Our target is a MORN repeat protein from Leptospira, possibly just one domain of it, and our binder is a nanobody, a single antibody domain that usually grips with three loops, the CDRs. Every structure and every verdict on binding here is computed; none has been measured at the bench. Residues are numbered sequentially along each chain as shown.

Target sequence: MAYENGDRFDGEFFEDIKHGSGIYHYSNGDVFEGEYQFGYKEGPGVYRYANGDQYIGSYSKGKRQGLGKYIYFDGLILDGYWENNHLQGNAKIVNAKGSLVLEGTWKDSRWIGIAPTSSSTNTVEIPNP

Starting nanobody: EVQLVESGGGLVEAGGSLRLSCVASGLTEGILAMAWFRQVPGQEREFVSHIGWLTGSTYYADSVKGRFTISRDNAKNAMYLQMNELKPDDTAVYYCAARELAGLSGFGPGDYDFWGQGTQVTVSS

The two are predicted to dock like this:
């Protein structure tokens, strides 16, 4: 299905709503591949950015939720837990060979340090179909 | 508090070179990248170059690729931009920016947390 904004969706529908597996092509060159329920990303998926970054993990109601990996185009891998699109709690960054580069605590995607911290509701804008 | 201070701007003839410096203070261990942007009055800030702070990996806007070189000195918390073969179209205020937010992918102004006050570069014909 092609949209007026230049986006395109190839996948399953239920009653004209994205539902099941699919690939969403954004007009800016980003690509999402994964599961949909009732028009929202839900369950496992891969989001590939036009710049070469990607997110591999789970979604709930269109937002990153649960364990996931954010892979930077330069080979760093951020491995952590996501809540409403934000990295929360303990996470680690490894290089492409798997060696630890940085480990600690994030709150709302912001570095806090080594100590555990409370979750936060601050939002970072992330593309969503 | 993170502070970024640019220096090295000035007036230069077309075809000439300048080297910009950005010195950072208050960066945390969570520093992921630094970048250069530029702005002409009445326009949005334009991405110039990016350097991954942990990896040293570089990325350039097409308009400056081959002429500009970004580099870093992590021990001094400093970033540099070597600008060669300068053109009048490179005239702008140049800004240093830093990123500590995880999981951001863009090279837009909204993808960087901290900003310097800028240094003027003027290229005469």
């Amino acid at each position: 299905m092609a949209y007026e904004n230049g986006d395109r969706f190839d996948g399953e529908f239920f009653e004209d709503i994205k539902h099941g597996s699919g690939i969403y092509h954004y007009s800016n060159g980003d690509v999402f591949e994964g599961e949909y329920q009732f028009g929202y990303k839900e369950g496992p998926g891969v989001y590939r950015y036009a710049n070469g970054d990607q997110y591999i993990g789970s979604y709930s109601k269109g937002k990153r939720q649960g364990l996931g990996k954010y892979i930077y185009f330069d080979g760093l891998i951020l491995d952590g837990y996501w809540e409403n699109n934000h990295l929360q709690g303990n996470a680690k960054i490894v290089n492409a060979k798997g060696s630890l580069v940085l480990e600690g605590t994030w709150k709302d995607s912001r570095w806090i340090g080594i100590a555990p911290t409370s979750s936060s509701t601050n939002t970072v804008e992330i593309p969503n179909p | 508090e993170v502070q970024l201070v640019e220096s090295g701007g000035g007036l230069v003839e077309a075809g000439g070179s300048l080297r910009l410096s950005c010195v950072a203070s208050g960066l945390t261990e969570g520093i992921l990248a630094m970048a250069w942007f530029r702005q002409v009055p009445g326009q949005e800030r334009e991405f110039v170059s990016h350097i991954g702070w942990l990896t040293g990996s570089t990325y350039y806007a097409d308009s400056v690729k081959g002429r500009f070189t970004i580099s870093r000195d992590n021990a001094k918390n400093a970033m540099y931009l070597q600008m060669n073969e300068l053109k009048p179209d490179d005239t702008a205020v140049y800004y240093c920016a830093a990123r500590e937010l995880a999981g951001l992918s863009g090279f837009g102004p909204g993808d960087y947390d901290f900003w310097g006050q800028g240094t003027q570069v003027t290229v005469s014909s």

How does this starting design sit? CDR3 does most of the work. Its Leu101 lies against the target's Ser109 and Arg110, Ala102 against Trp106, and Phe107 against Phe73. The backbones of Ala102, Gly103 and Ser105 hydrogen-bond to Ser109, Tyr72 and Tyr70 of the target. CDR2 covers a neighboring patch, with Leu54 on Leu76 and Val101, and Thr55 and Ser57 on Asp74. From CDR1, Glu29 reaches Trp111. So the nanobody faces a surface rich in aromatic residues, with an acidic spot at Asp74 and a basic one at Arg110. The starting design is our first parent sequence; a mutant replaces it only if the model ranks that mutant higher.

What happens with three substitutions at once: aspartate in place of Glu29 in CDR1, alanine in place of Gly52 in CDR2, and glutamate in place of Asp113 in CDR3? This mutant is predicted to bind better, and it becomes the parent sequence. Asp29 still rests on the target's Trp111 but gives up the hydrogen bond Glu29 made there. Ala52 just grazes Asp74, where Gly52 had no steady contact. Glu113 forms a salt bridge with Arg110, which Asp113 only brushed. That pairing of opposite charges may help, but the three changes came together, so none can claim the credit.

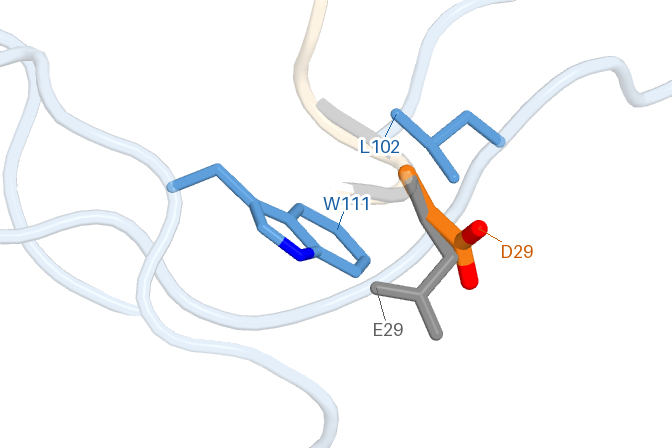
Aspartate in place of Glu29, near the target's Leu102 and Trp111; the old side chain is gray, the new one orange and the target's residues blue. Only one of the repeated predictions is pictured each time, with dashes for its possible hydrogen bonds; a bond that most other predictions lack is treated as absent in the text.

Next, CDR2: what does asparagine in place of Ser57 do against Phe73 and Asp74? It is predicted to impair binding, so the parent sequence stays. Asn57 touches the same two target residues as Ser57 did. The one listed loss is elsewhere, where Leu54 no longer reaches Val101. These contacts explain the result only weakly.

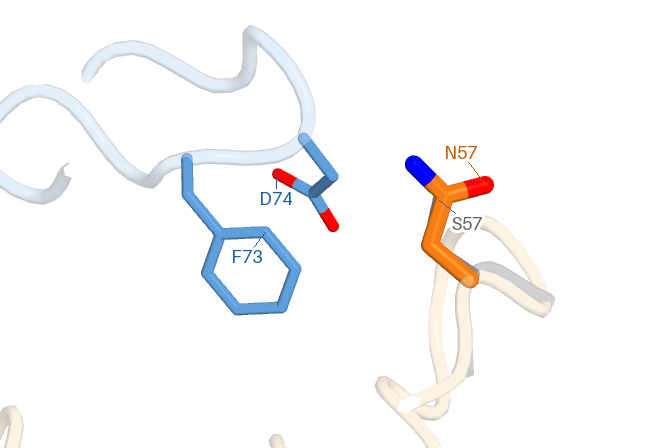
Asparagine in place of Ser57, near the target's Phe73 and Asp74.

In the parent sequence, Glu100 of CDR3 forms a salt bridge with the target's Arg110. What if tryptophan takes the place of Glu100? The mutant is much less likely to bind, by the model, and is set aside. The prediction no longer settles on a trustworthy placement, so there are no new contacts to read. A likely reason is charge: tryptophan has none to offer Arg110.

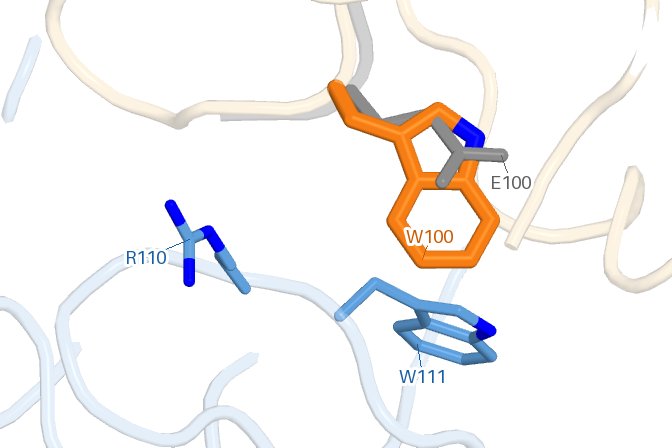
Tryptophan in place of Glu100, near the target's Arg110 and Trp111.

Can the interface take three substitutions spread over three loops: threonine in place of Leu32, glycine in place of Ser57, and isoleucine in place of Phe107? Binding is predicted to be greatly diminished, and the parent sequence is kept. Before the change, Leu32 skimmed Tyr72 and Ile93, Ser57 lay against Phe73 and Asp74, and Phe107 touched Asn51 lightly. Afterward the model gives no reliable pose. All three side chains become smaller, which may cost contact, but we cannot say which loss matters most.

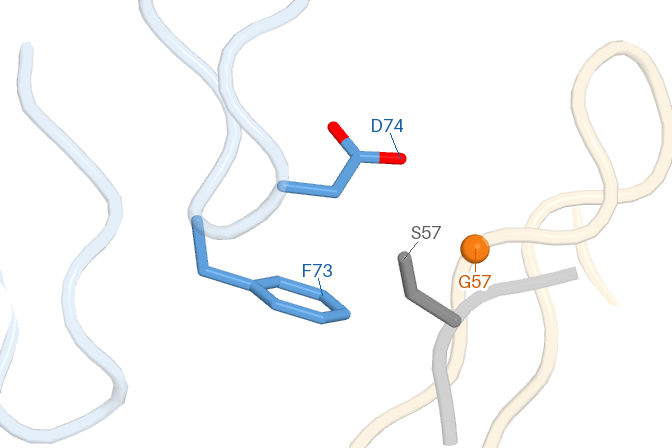
Glycine in place of Ser57, near the target's Phe73 and Asp74.

His50, in CDR2, only brushes the target's Phe73. Does valine in its place matter? The substitution is predicted to be neutral, and the parent sequence carries on unchanged. Val50 makes no steady contact. Around it, Tyr59 picks up Asn51 and Phe73, while Asp29 lets go of Trp111 and Ser105 of Asp53. With so little contact at His50 to begin with, there was probably little to lose.

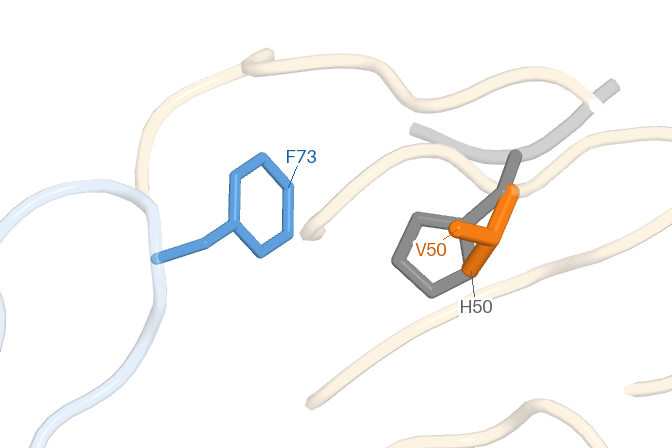
Valine in place of His50, near the target's Phe73.

Leucine and isoleucine are both greasy and equal in size, differing only in where they branch. So what does isoleucine in place of Leu104, in CDR3, change? It is predicted to be beneficial, and this mutant becomes the parent sequence. Ile104 grazes Asp53 and Tyr70, much as Leu104 did, and loses a light touch on Tyr72. The contacts do not account for the gain.

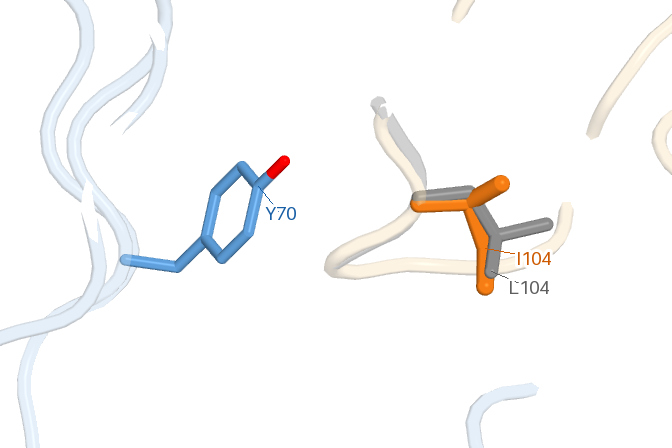
Isoleucine in place of Leu104, near the target's Tyr70.

Now consider larger side chains: tyrosine in place of Ser57 and phenylalanine in place of Ser105, together with glutamine in place of Phe107. How does this mutant fare? It is predicted to bind much worse, and it is dropped. The nanobody also docks differently. Tyr57 still meets Phe73 and Asp74, but Phe105 now lies among Tyr70, Trp82 and Leu87, giving up Ser105's contacts with Tyr49 and Asn51. Gln107 has no steady contact. The bulk of Phe105 may be what shifts the pose, though the three changes cannot be separated.

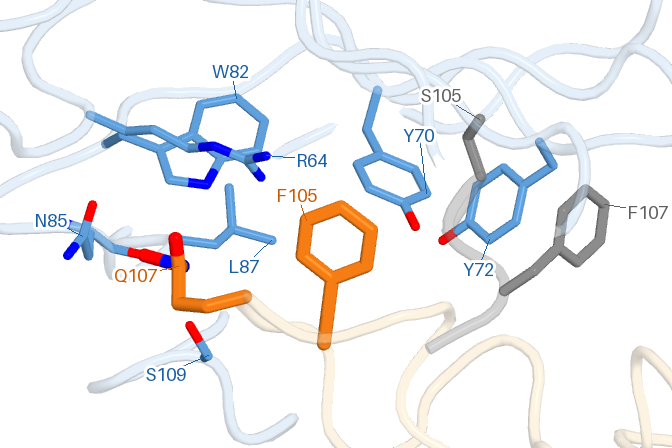
Phenylalanine in place of Ser105 and glutamine in place of Phe107, with the old binder laid onto the mutant's pose, near the target's Tyr70, Trp82 and Leu87.

What, then, does glutamine in place of Phe107 do alone? By itself it is predicted to be deleterious, though less severely than that trio, and the parent sequence stands. Gln107 actually meets Asn51 more fully than Phe107 did. Glu100 also gains contacts with Trp106 and Trp111. Against this, Thr28 and Asp29 both come away from Trp111, and Gly103 loses its backbone hydrogen bond to Arg64. Those losses may outweigh the local gain.

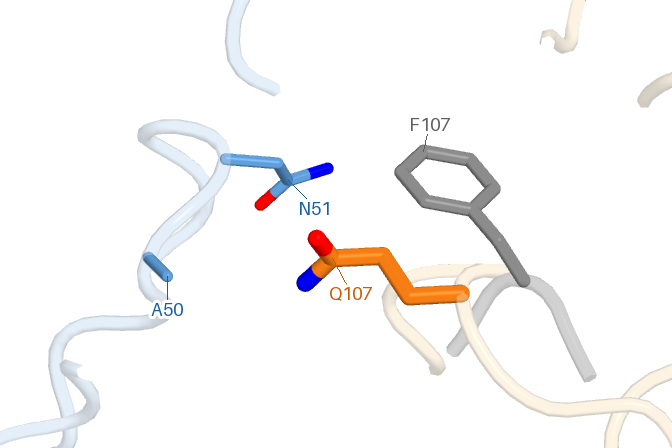
Glutamine in place of Phe107, near the target's Ala50 and Asn51.

Could a positive charge serve near the target's Asp53? Put lysine in place of Ile104, along with isoleucine in place of Leu101. The pair is predicted to impair binding severely, and the parent sequence remains. Ile101 keeps its hold on Ser109 and Arg110, while Lys104 merely skims Asp53, Tyr70 and Tyr72. Elsewhere, the backbone bond from Ser105 to Tyr70 and the salt bridge from Glu113 to Arg110 both disappear. One possible reason is that a charged lysine sits less easily beside tyrosines than a greasy isoleucine does.

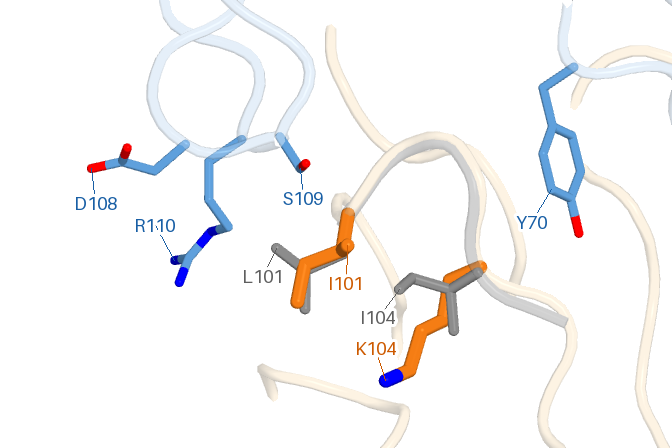
Isoleucine in place of Leu101 and lysine in place of Ile104, near the target's Tyr70, Ser109 and Arg110.

And if Leu101 is changed alone, with proline in its place? This mutant is much less likely to bind, by the model, and goes no further. Leu101 rested on Ser109 and Arg110; with Pro101, no dependable pose comes back. Proline is smaller and stiffer than leucine, which may be hard for this loop to absorb.

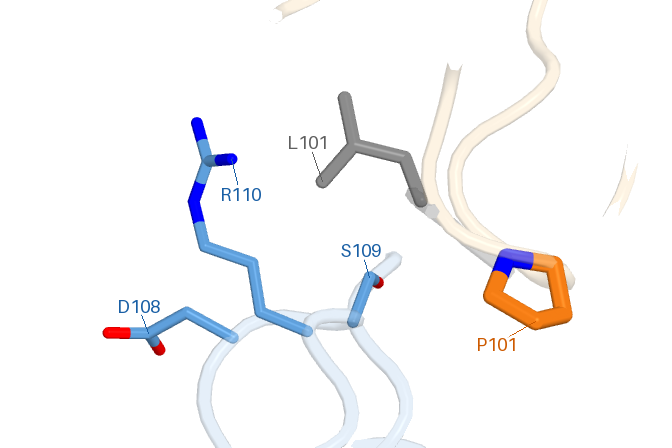
Proline in place of Leu101, laid onto the earlier design's pose, near the target's Asp108, Ser109 and Arg110.

Gly103 has no side chain, yet its backbone hydrogen-bonds to the target's Arg64 and Tyr72. What does proline in place of Gly103 do? It is predicted to diminish binding greatly, and the parent sequence is retained. The model cannot place the mutant with any assurance. The added bulk may simply not fit where glycine did.

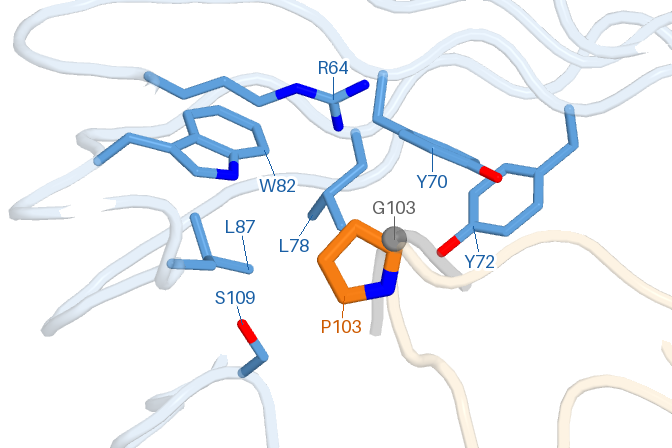
Proline in place of Gly103, near the target's Arg64, Tyr70 and Tyr72.

Would a flexible, polar side chain be easier to accept there? Take glutamine in place of Gly103, with glutamate in place of Asp29 and phenylalanine in place of Ala52. This mutant too is predicted to bind much worse, and it is not carried forward. The parent's contacts from Asp29 to Trp111, from Ala52 to Asp74, and from Gly103 to Arg64 and Tyr72 have no reliable counterpart. Extra bulk at 103 is again a plausible cause, but the other two changes could share the blame.

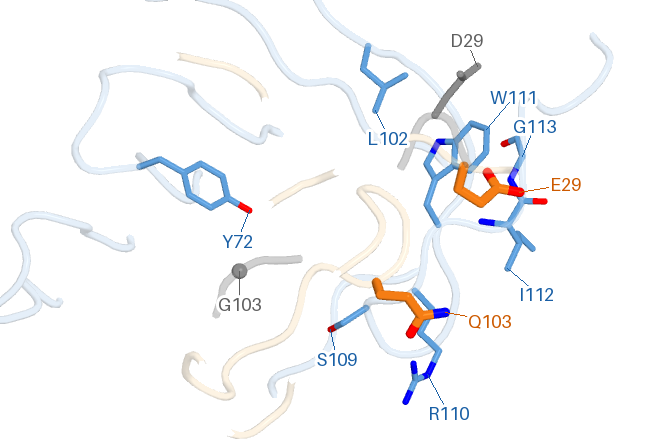
Glutamine in place of Gly103 and glutamate in place of Asp29, laid onto the earlier design's pose, near the target's Tyr72, Arg110 and Trp111.

What if methionine replaces Ser57 while glutamine replaces Glu113, removing a negative charge opposite Arg110? The pair is predicted to improve binding, and this mutant becomes the parent sequence. Met57 stays on Asp74 but leaves Phe73. Gln113 still lies against Arg110, without the salt bridge. Meanwhile Leu32 settles on Ile93, and Glu100 gains Trp111, including a bond between the two backbones. These new contacts may offset what is lost, but the two substitutions were not tested apart.

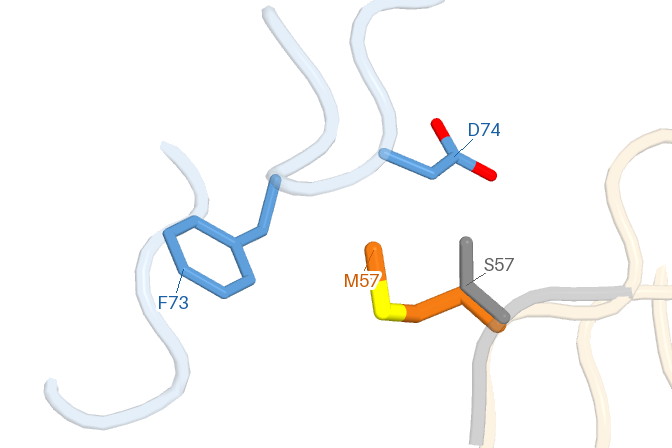
Methionine in place of Ser57, near the target's Phe73 and Asp74.

Thr55, in CDR2, hydrogen-bonds to Asp74 and also lies against Leu76. Is isoleucine, greasier but similar in shape, a fair exchange for Thr55? It is predicted to be strongly deleterious, and the parent sequence holds. No credible pose emerges. Isoleucine's side chain cannot hydrogen-bond, so the link to Asp74 is probably what is missed.

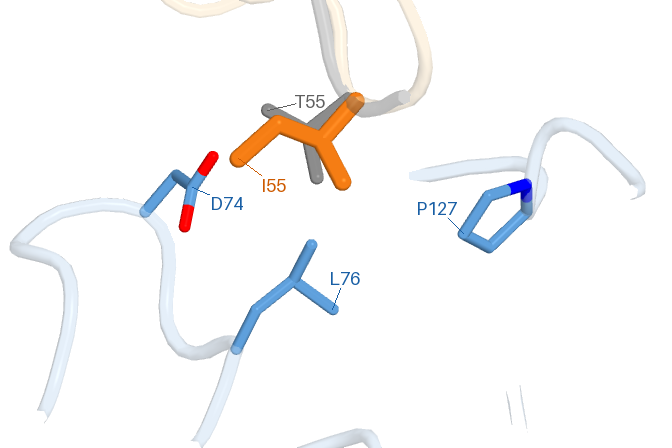
Isoleucine in place of Thr55, laid onto the earlier design's pose, near the target's Asp74 and Leu76.

Thr28, in CDR1, lightly touches Trp111. Does tyrosine in place of Thr28 make more of that aromatic neighbor? The mutant does gain that contact, yet it is predicted to bind much worse, and the parent sequence is unchanged. Tyr28 lies against Trp111, but Leu32 loses Ile93, Leu101 loses Arg110, and Glu100 exchanges its backbone bond with Trp111 for one made by its side chain. The larger residue may be crowding its neighbors.

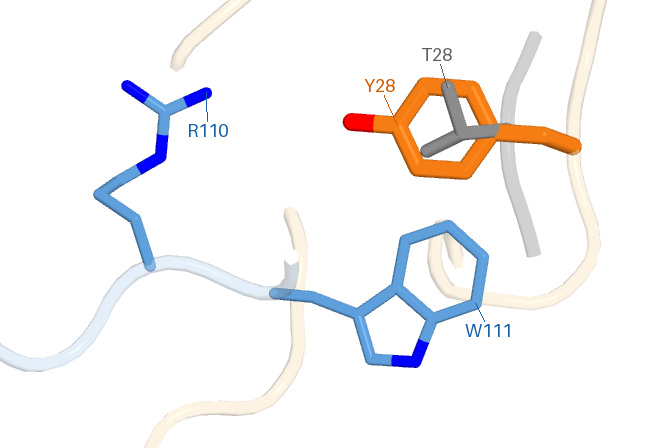
Tyrosine in place of Thr28, near the target's Arg110 and Trp111.

So which design stands at the end? It is the mutant with Met57 and Gln113, which also carries Asp29, Ala52 and Ile104. By the model, it is much more likely to bind than the starting design.

Final nanobody: EVQLVESGGGLVEAGGSLRLSCVASGLTDGILAMAWFRQVPGQEREFVSHIAWLTGMTYYADSVKGRFTISRDNAKNAMYLQMNELKPDDTAVYYCAARELAGISGFGPGDYQFWGQGTQVTVSS

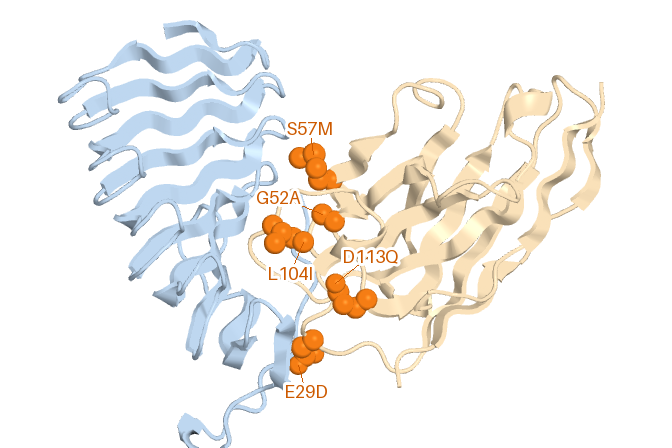
The whole final complex, with the target in pale blue, the binder in pale orange, and the side chains that differ from the start as orange spheres.

What does this target seem to want from a binder? The predictions favor a CDR3 that keeps its backbone close to Arg64, Tyr70, Tyr72 and Ser109. That means glycine at 103, where proline alone fails and glutamine fails in company. They favor an acidic residue at 100 to pair with Arg110, and leucine at 101, where proline does badly; isoleucine there was tried only alongside Lys104. At 104 they prefer a greasy isoleucine, with lysine doubtful because it was never tested alone. Phe107 is better kept than exchanged for glutamine.

In CDR2, threonine at 55 suits Asp74, and a purely greasy replacement is best avoided. Position 57 is harder to read: methionine appears in a winning pair, asparagine alone does worse, and glycine and tyrosine appear only in losing groups. In CDR1, a small residue at 28 is favored over tyrosine, and aspartate at 29 is reasonable though unproven by itself. Position 113 can pair with Arg110 through glutamate or simply lie against it through glutamine, while position 50 seems tolerant.

The broader lesson is that one more contact does not guarantee a better prediction. Tyr28 and Gln107 each gained one nearby, while the wider interface lost others.